The target is an acyl carrier protein from Streptomycetaceae. Its site is mostly helical, with an adjoining loop, and mixes acidic side chains with hydrophobic patches.

Target sequence: MTEQQLTAYLVEFIADILDLPPGEVGTDVPLEYLGVDSATALVLVTCLSEYLRREVRPVEVFDHPSVQELAEHLAGPVSEGAGAA

Starting antibody Fv: VH: EVQLVESGGGVVQPGRSLRLSCAASGFTFSDYHMHWVRQAPGKGLEWVAVIWVLAGNTYYADSVKGRFTISRDNSKSTLYLQMNNLRAEDTAVYYCARQGSSYFSSSGGYRRAMDYWGQGTLVTVSS VL: QSVLTQPPSVSAAPGQKVTISCSGSSSLFVFMKVSWYQQLPGTAPKLLIYDNNKRPSGIPDRFSGSKSGTSATLGITGLQTGDEADYYCGTKDLATGGRVFGGGTKLTVL

Structure prediction before any mutation:
Amino acid sequence: MTEQQLTAYLVEFIADILDLPPGEVGTDVPLEYLGVDSATALVLVTCLSEYLRREVRPVEVFDHPSVQELAEHLAGPVSEGAGAA
Amino acid sequence: EVQLVESGGGVVQPGRSLRLSCAASGFTFSDYHMHWVRQAPGKGLEWVAVIWVLAGNTYYADSVKGRFTISRDNSKSTLYLQMNNLRAEDTAVYYCARQGSSYFSSSGGYRRAMDYWGQGTLVTVSS
Amino acid sequence: QSVLTQPPSVSAAPGQKVTISCSGSSSLFVFMKVSWYQQLPGTAPKLLIYDNNKRPSGIPDRFSGSKSGTSATLGITGLQTGDEADYYCGTKDLATGGRVFGGGTKLTVL
Repeated sequence: MTEQQLTAYLVEFIADILDLPPGEVGTDVPLEYLGVDSATALVLVTCLSEYLRREVRPVEVFDHPSVQELAEHLAGPVSEGAGAA
Repeated sequence: EVQLVESGGGVVQPGRSLRLSCAASGFTFSDYHMHWVRQAPGKGLEWVAVIWVLAGNTYYADSVKGRFTISRDNSKSTLYLQMNNLRAEDTAVYYCARQGSSYFSSSGGYRRAMDYWGQGTLVTVSS
Repeated sequence: QSVLTQPPSVSAAPGQKVTISCSGSSSLFVFMKVSWYQQLPGTAPKLLIYDNNKRPSGIPDRFSGSKSGTSATLGITGLQTGDEADYYCGTKDLATGGRVFGGGTKLTVL
């Protein structure tokens, strides 16, 4: 998945679960300022793990705490450059 | 006002391909997520696919993944479903459906629901 | 994948009340919003209820919705013969962005 596709996924997820218009989900704002609490972050990690078919751990969200940073991280080292699976 | 008109259904043999179209009018097509939903004769509704406002994001039901491709042409206000390697179980009425409020609207409205549906187009896969 | 379970049929007399249940199998159901669709014989589905309990413009207030825990309910009061239809609940699959419908409930007004 591309960084753009992951950004769209995260915006849609956050807008849906927090009942926000998608345009109000700032991609450069810390997730917790958008209203993402610990419980919401765990739901996000569970959903990302299923969607990407890999384990996404809570620490990945903490280390990359905005939509932009998280999307860049998730698009990065996994399989995107390798072209496999 | 809001109209969704499906076309392209017909009778085809198993293994063949068919392309469905949905012509949209009465709204800014490019601002909405769009869905295909099908209903086999005498059966319930089965969601098939969605294409988001951002055209790179598509999702498919497991039953059609790898065989069907949803796409859109925003300049023609038209949604498509390319159906390859058709099987008897793909026989259904195929509906085009709009996902609620404009993606960019601050009001939110119906954005989680499918608020307008077309009349459907029948696809029959028969040998 | 989420499964939404509905009774296959319900019936009641004109003027009566009926409820139609929709049970979600997913642990994420509590975070999901339920929509309801009416399908009159030979027609396309029509949105009846969105976001658990809200009505689109033009839907009479004798149609209502609620959601609690792993279950959602469509309520119809003052039943009319024109309410005979199939009713479907639907929700987003939160993980995939796809959609899930219940199996449908046939309402008979006798």

Numbering runs sequentially along each chain, and antibody residues are marked heavy or light. All structures and outcomes here are computed, and none has experimental confirmation. Each variant is compared with the parent sequence, the best design up to that point.

## Heavy position 105

Could you tell me whether heavy Ser105→Glu makes a weaker binder?

Not weaker, just about equivalent in the prediction. The CDR-H3 serine only grazes target Pro21 and glutamate finds no lasting contact, so little seems at stake. The parent sequence stays.

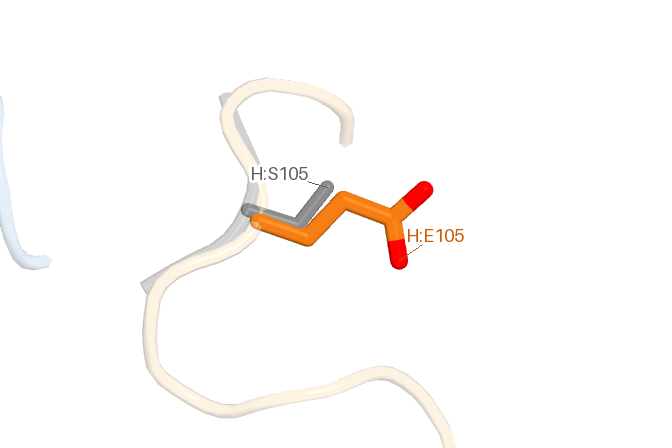
Heavy Ser105→Glu, old side chain gray and new orange, with no target residue (blue in other close-ups) near enough to draw. These views use one predicted model apiece and draw its polar contacts as dashes; the discussion ignores those that don't recur across predictions.

## Heavy positions 59, 103 and 112

Should I prioritize heavy Tyr59→Met + Tyr103→Phe + Arg112→Ser?

No, predicted binding falls sharply. In the parent sequence, heavy Tyr59 hydrogen-bonds to target Tyr51, heavy Tyr103 rests on target Pro22, and heavy Arg112 forms salt bridges with target Asp16 and Asp19. Losing the polar links may be responsible, but the variant cannot be placed reliably.

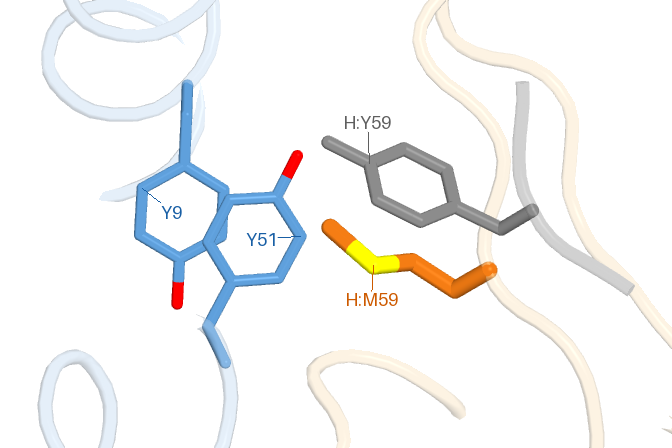
Heavy Tyr59→Met beside target Tyr9 and Tyr51.

## Light position 99

Would you expect light Arg99→His to help engage the target?

Yes, it is predicted to help greatly, and this variant becomes the parent sequence. Neither residue at this CDR-L3 position steadily touches the target, so contacts do not explain the gain.

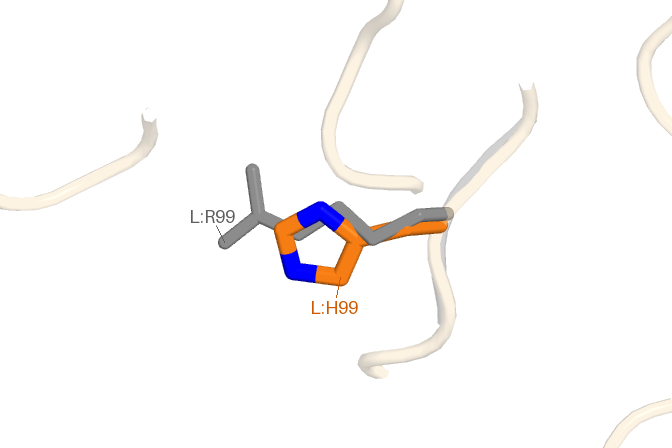
Light Arg99→His, with no target residue close enough to show.

## Heavy 59 and 112, light 33

What does heavy Tyr59→Arg + heavy Arg112→Pro + light Lys33→Ser do to affinity?

It greatly reduces predicted affinity, leaving no dependable binding geometry. The changes remove the ring against target Tyr51 and positive charges near target Asp19; any of these losses could matter.

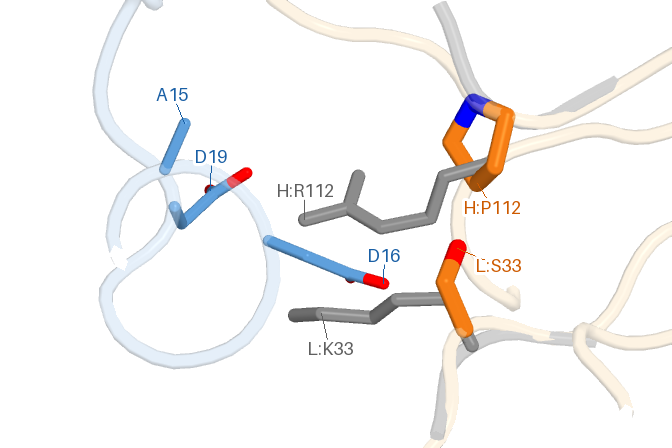
Heavy Arg112→Pro + light Lys33→Ser, overlaid on the earlier pose, with target Ala15, Asp16 and Asp19.

## Heavy position 33

Is binding lower or higher after heavy His33→Tyr?

Lower, as modelled. This CDR-H1 tyrosine keeps the hydrogen bond to target Glu12 and adds packing there. However, heavy Trp52 loses contact with target Ala8, and heavy Tyr59 its hydrogen bond to target Tyr51, suggesting that the larger ring unsettles its neighbors.

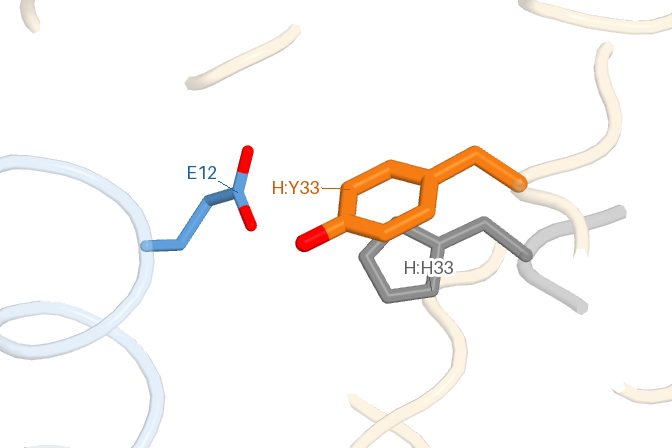
Heavy His33→Tyr beside target Glu12.

## Heavy 33, light 28 and 31

Does heavy His33→Tyr + light Leu28→Ile + light Phe31→Leu strengthen or weaken the complex?

It weakens the predicted complex considerably. In CDR-L1, light Phe31 spans target Ile17 and Val43; leucine reaches only the former, while light Ile28 meets the latter. Lost aromatic coverage may compound the tyrosine's cost.

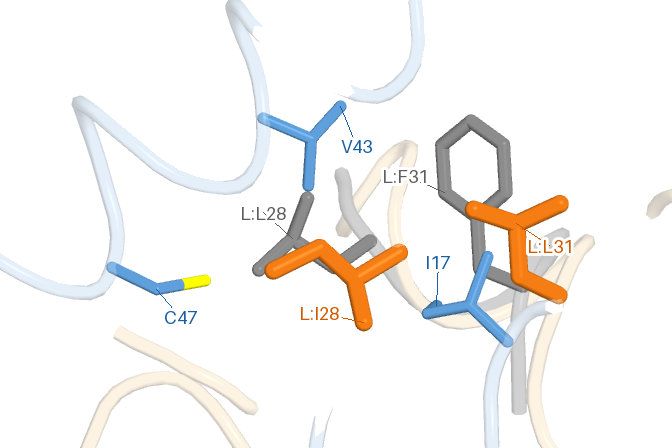
Light Phe31→Leu + Leu28→Ile with target Ile17, Val43 and Cys47.

## Heavy 57 and 112, light 95

Might heavy Asn57→Tyr + heavy Arg112→His + light Ala95→Val make a weaker binder?

Yes, it is predicted to be weaker. Heavy Tyr57 and light Val95 both reach target Tyr51, but heavy Asn57's hydrogen bond to the target Gln5 backbone and heavy Arg112's salt bridges disappear. The new contacts apparently cannot compensate.

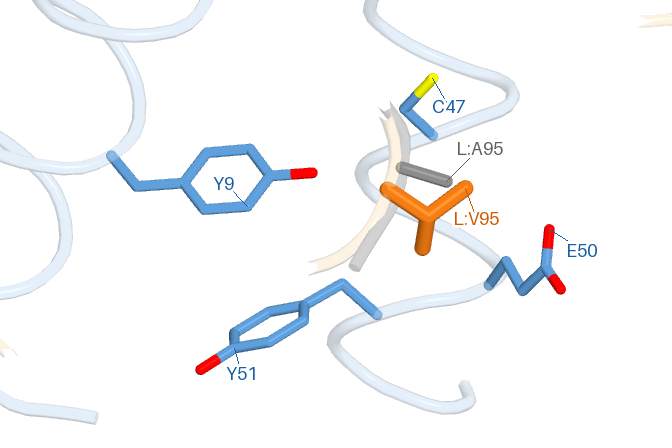
Light Ala95→Val among target Tyr9, Cys47, Glu50 and Tyr51.

## Heavy position 99

Should heavy Gln99→Glu be a priority?

Not particularly; expected binding is about the same. A faint CDR-H3 contact with target Glu12 becomes a close pairing of negative charges, perhaps offset by a new backbone hydrogen bond from light Leu94 to target Tyr9. The change is not kept.

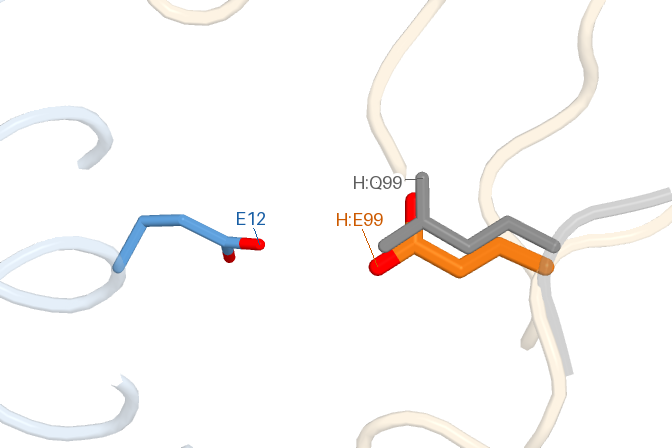
Heavy Gln99→Glu near target Glu12.

## Heavy positions 33, 106 and 112

Would heavy His33→Gln + Ser106→Glu + Arg112→Leu help engagement?

No, modelled engagement suffers badly and the antibody shifts. Heavy Gln33 hydrogen-bonds to target Glu12 and Asp16, while heavy Glu106 has no stable partner. Heavy Leu112 lies against target Asp16 but cannot replace arginine's salt bridges, a plausible cost.

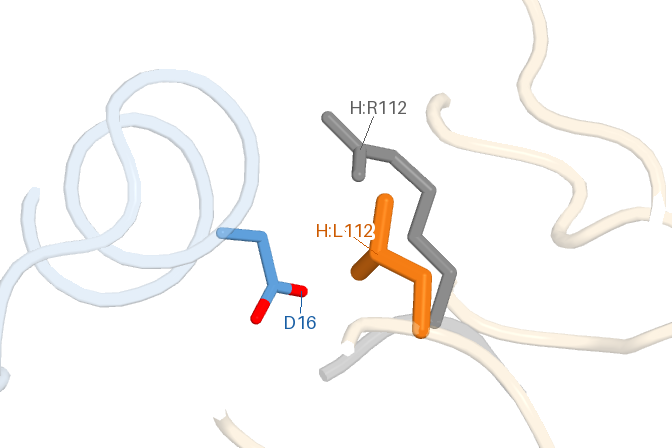
Heavy Arg112→Leu at target Asp16, with the old binder overlaid on the new pose.

## Heavy positions 33, 52 and 55

Excuse the basic question, but what does heavy His33→Arg + Trp52→Tyr + Ala55→Gln do to affinity?

It sharply reduces computed affinity, despite arginine's salt bridge to target Glu12. In CDR-H2, tryptophan covers target Ala8, Tyr9 and Glu12, whereas tyrosine covers only the last; glutamine trades target Gln5 for Ala8. The smaller ring or crowding by arginine could be responsible.

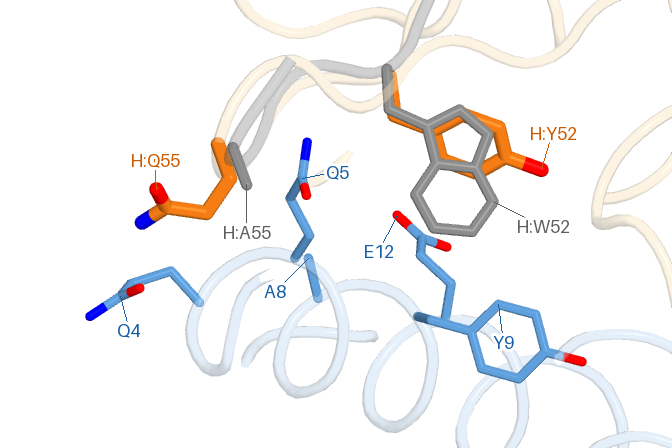
Heavy Ala55→Gln + Trp52→Tyr with target Gln4, Gln5, Ala8, Tyr9 and Glu12.

## Light position 99 again

Is binding lower or higher after light His99→Trp?

Neither; it is predicted to be essentially the same. Tryptophan, like histidine, makes no persistent target contact, and the parent sequence keeps histidine.

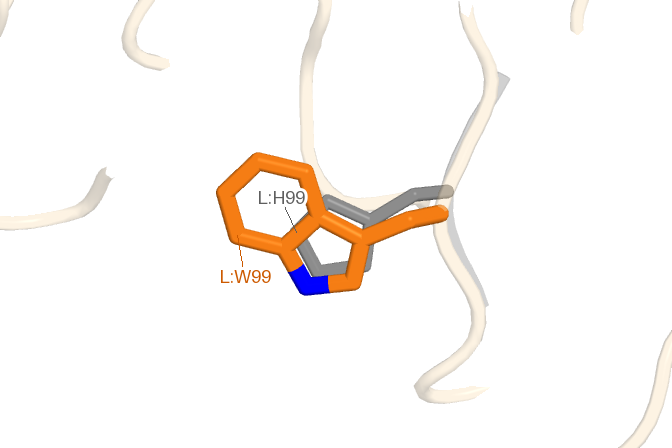
Light His99→Trp, with no target residue within drawing range.

## Heavy position 103

Does heavy Tyr103→Phe strengthen or weaken the complex?

It weakens it in the prediction. Both CDR-H3 rings sit against target Pro22, though light Leu94 loses its packing with target Phe13. The hydroxyl seems to matter, but its direct contacts do not show why.

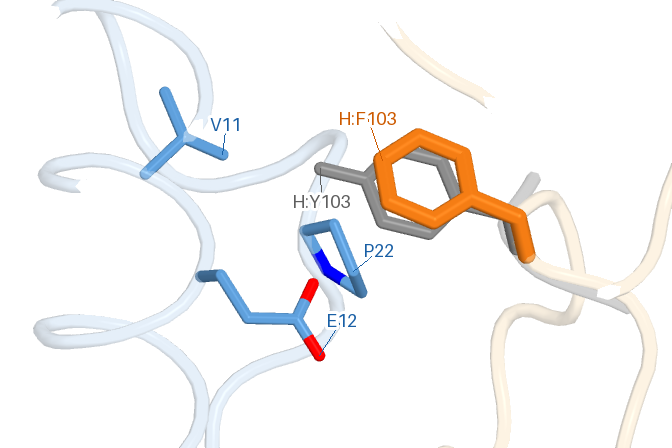
Heavy Tyr103→Phe with target Val11, Glu12 and Pro22.

## Light position 33

I was wondering, does light Lys33→Glu give a weaker binder?

Yes, far weaker by prediction, with no trustworthy pose. The CDR-L1 lysine only brushes target Asp19, but reversing its charge probably repels this acidic patch.

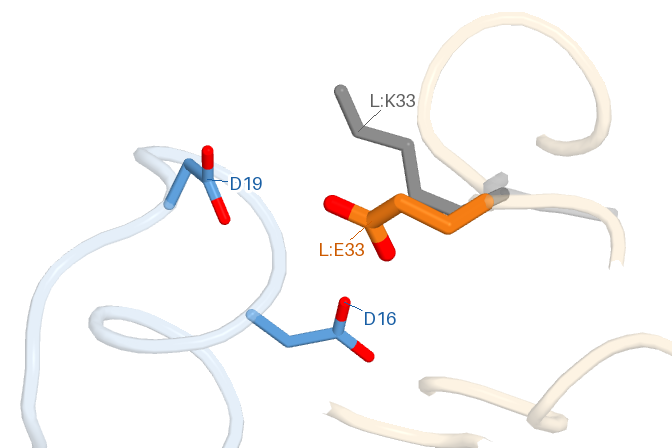
Light Lys33→Glu, overlaid on the earlier pose, near target Asp16 and Asp19.

## Heavy positions 33, 105 and 115

Should I favor heavy His33→Asn + Ser105→Glu + Asp115→Ala when choosing binders to make?

There is no particular reason to; predicted binding hardly moves, and the parent sequence stays. Asparagine gives up the hydrogen bond to target Glu12, and the other new residues make no regular contact. Added packing of heavy Leu54 against target Ala8 and Val11 may compensate.

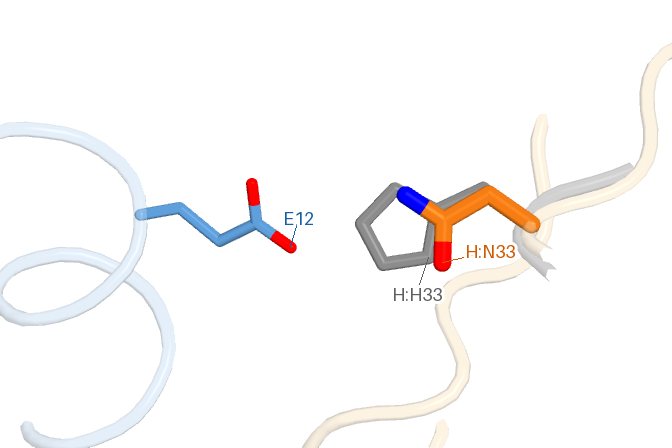
Heavy His33→Asn beside target Glu12.

## Light position 95

Would you expect light Ala95→Trp to help engagement?

No, it is expected to hinder it. Both residues lie against target Cys47 and Glu50, but the backbone hydrogen bond to target Tyr9 passes from this position to light Leu94. The bulky ring may displace CDR-L3.

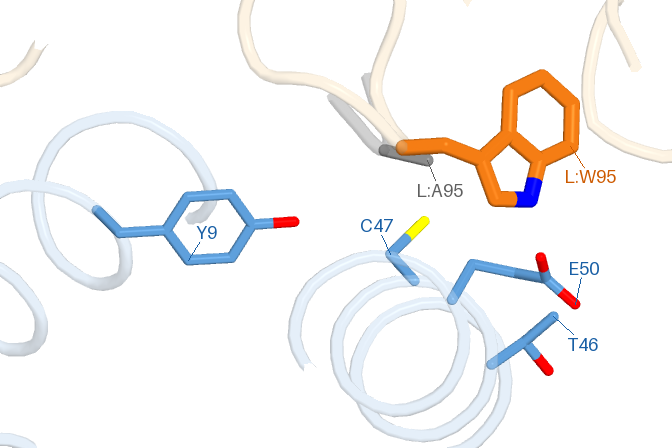
Light Ala95→Trp among target Tyr9, Thr46, Cys47 and Glu50.

## Heavy positions 29, 56 and 108

What does heavy Phe29→Leu + Gly56→Asp + Gly108→Ser do to affinity?

It raises predicted affinity, and all three changes enter the parent sequence. Where glycine has no settled contact, heavy Ser108 in CDR-H3 nestles against target Asp19 and hydrogen-bonds to it. The other two positions lack steady target contacts, making serine the likeliest contributor, though no variant isolates it.

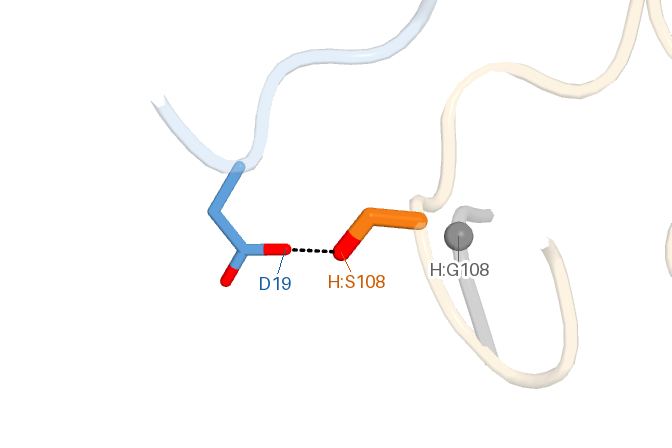
Heavy Gly108→Ser beside target Asp19.

## Heavy positions 55, 108 and 112

Is binding lower or higher after heavy Ala55→Ser + Ser108→Tyr + Arg112→Lys?

Lower, as computed. Tyrosine loses the hold on target Asp19, and lysine keeps the salt bridge to target Asp19 but not Asp16. These losses seem to outweigh gains such as heavy Ser55's hydrogen bond to the target Gln4 backbone.

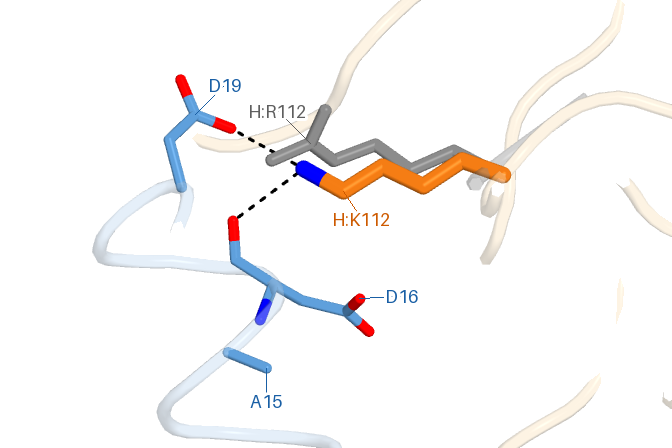
Heavy Arg112→Lys with target Ala15, Asp16 and Asp19.

## What does this target want?

The best design carries light Arg99→His and heavy Phe29→Leu + Gly56→Asp + Gly108→Ser, and is predicted to bind far better than the start.

Its sequence: VH: EVQLVESGGGVVQPGRSLRLSCAASGFTLSDYHMHWVRQAPGKGLEWVAVIWVLADNTYYADSVKGRFTISRDNSKSTLYLQMNNLRAEDTAVYYCARQGSSYFSSSSGYRRAMDYWGQGTLVTVSS VL: QSVLTQPPSVSAAPGQKVTISCSGSSSLFVFMKVSWYQQLPGTAPKLLIYDNNKRPSGIPDRFSGSKSGTSATLGITGLQTGDEADYYCGTKDLATGGHVFGGGTKLTVL

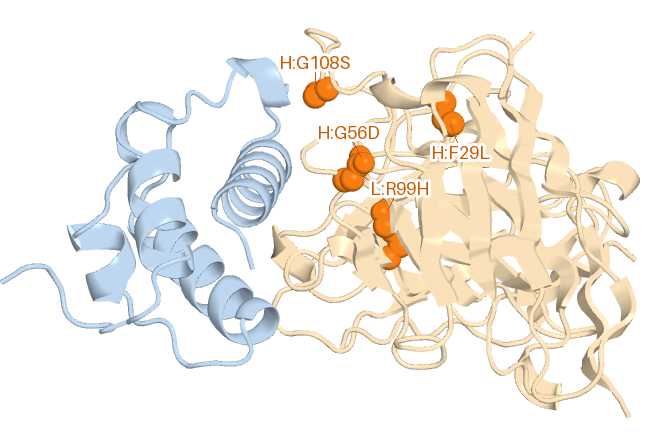
The final complex, target pale blue and binder pale orange, with side chains that differ from the start as orange spheres.

The predictions favor positive charges and hydrogen-bond donors facing target Glu12, Asp16 and Asp19, supplied by heavy Arg112, light Lys92 and the small heavy Ser108. Every variant replacing heavy Arg112 fares worse, although each includes other changes.

Around these, they favor aromatic packing: heavy Trp52 on target Ala8, Tyr9 and Glu12, heavy Tyr59 on target Tyr51, heavy Tyr103 on target Pro22, and light Phe31 on target Val43. Compact light Ala95 suits target Cys47 and Glu50. At light position 99, histidine or tryptophan is preferred to arginine, for reasons the contacts leave open.

The clearest things to avoid, each predicted to be harmful alone, are glutamate at light 33, tyrosine at heavy 33, tryptophan at light 95 and removal of the heavy Tyr103 hydroxyl.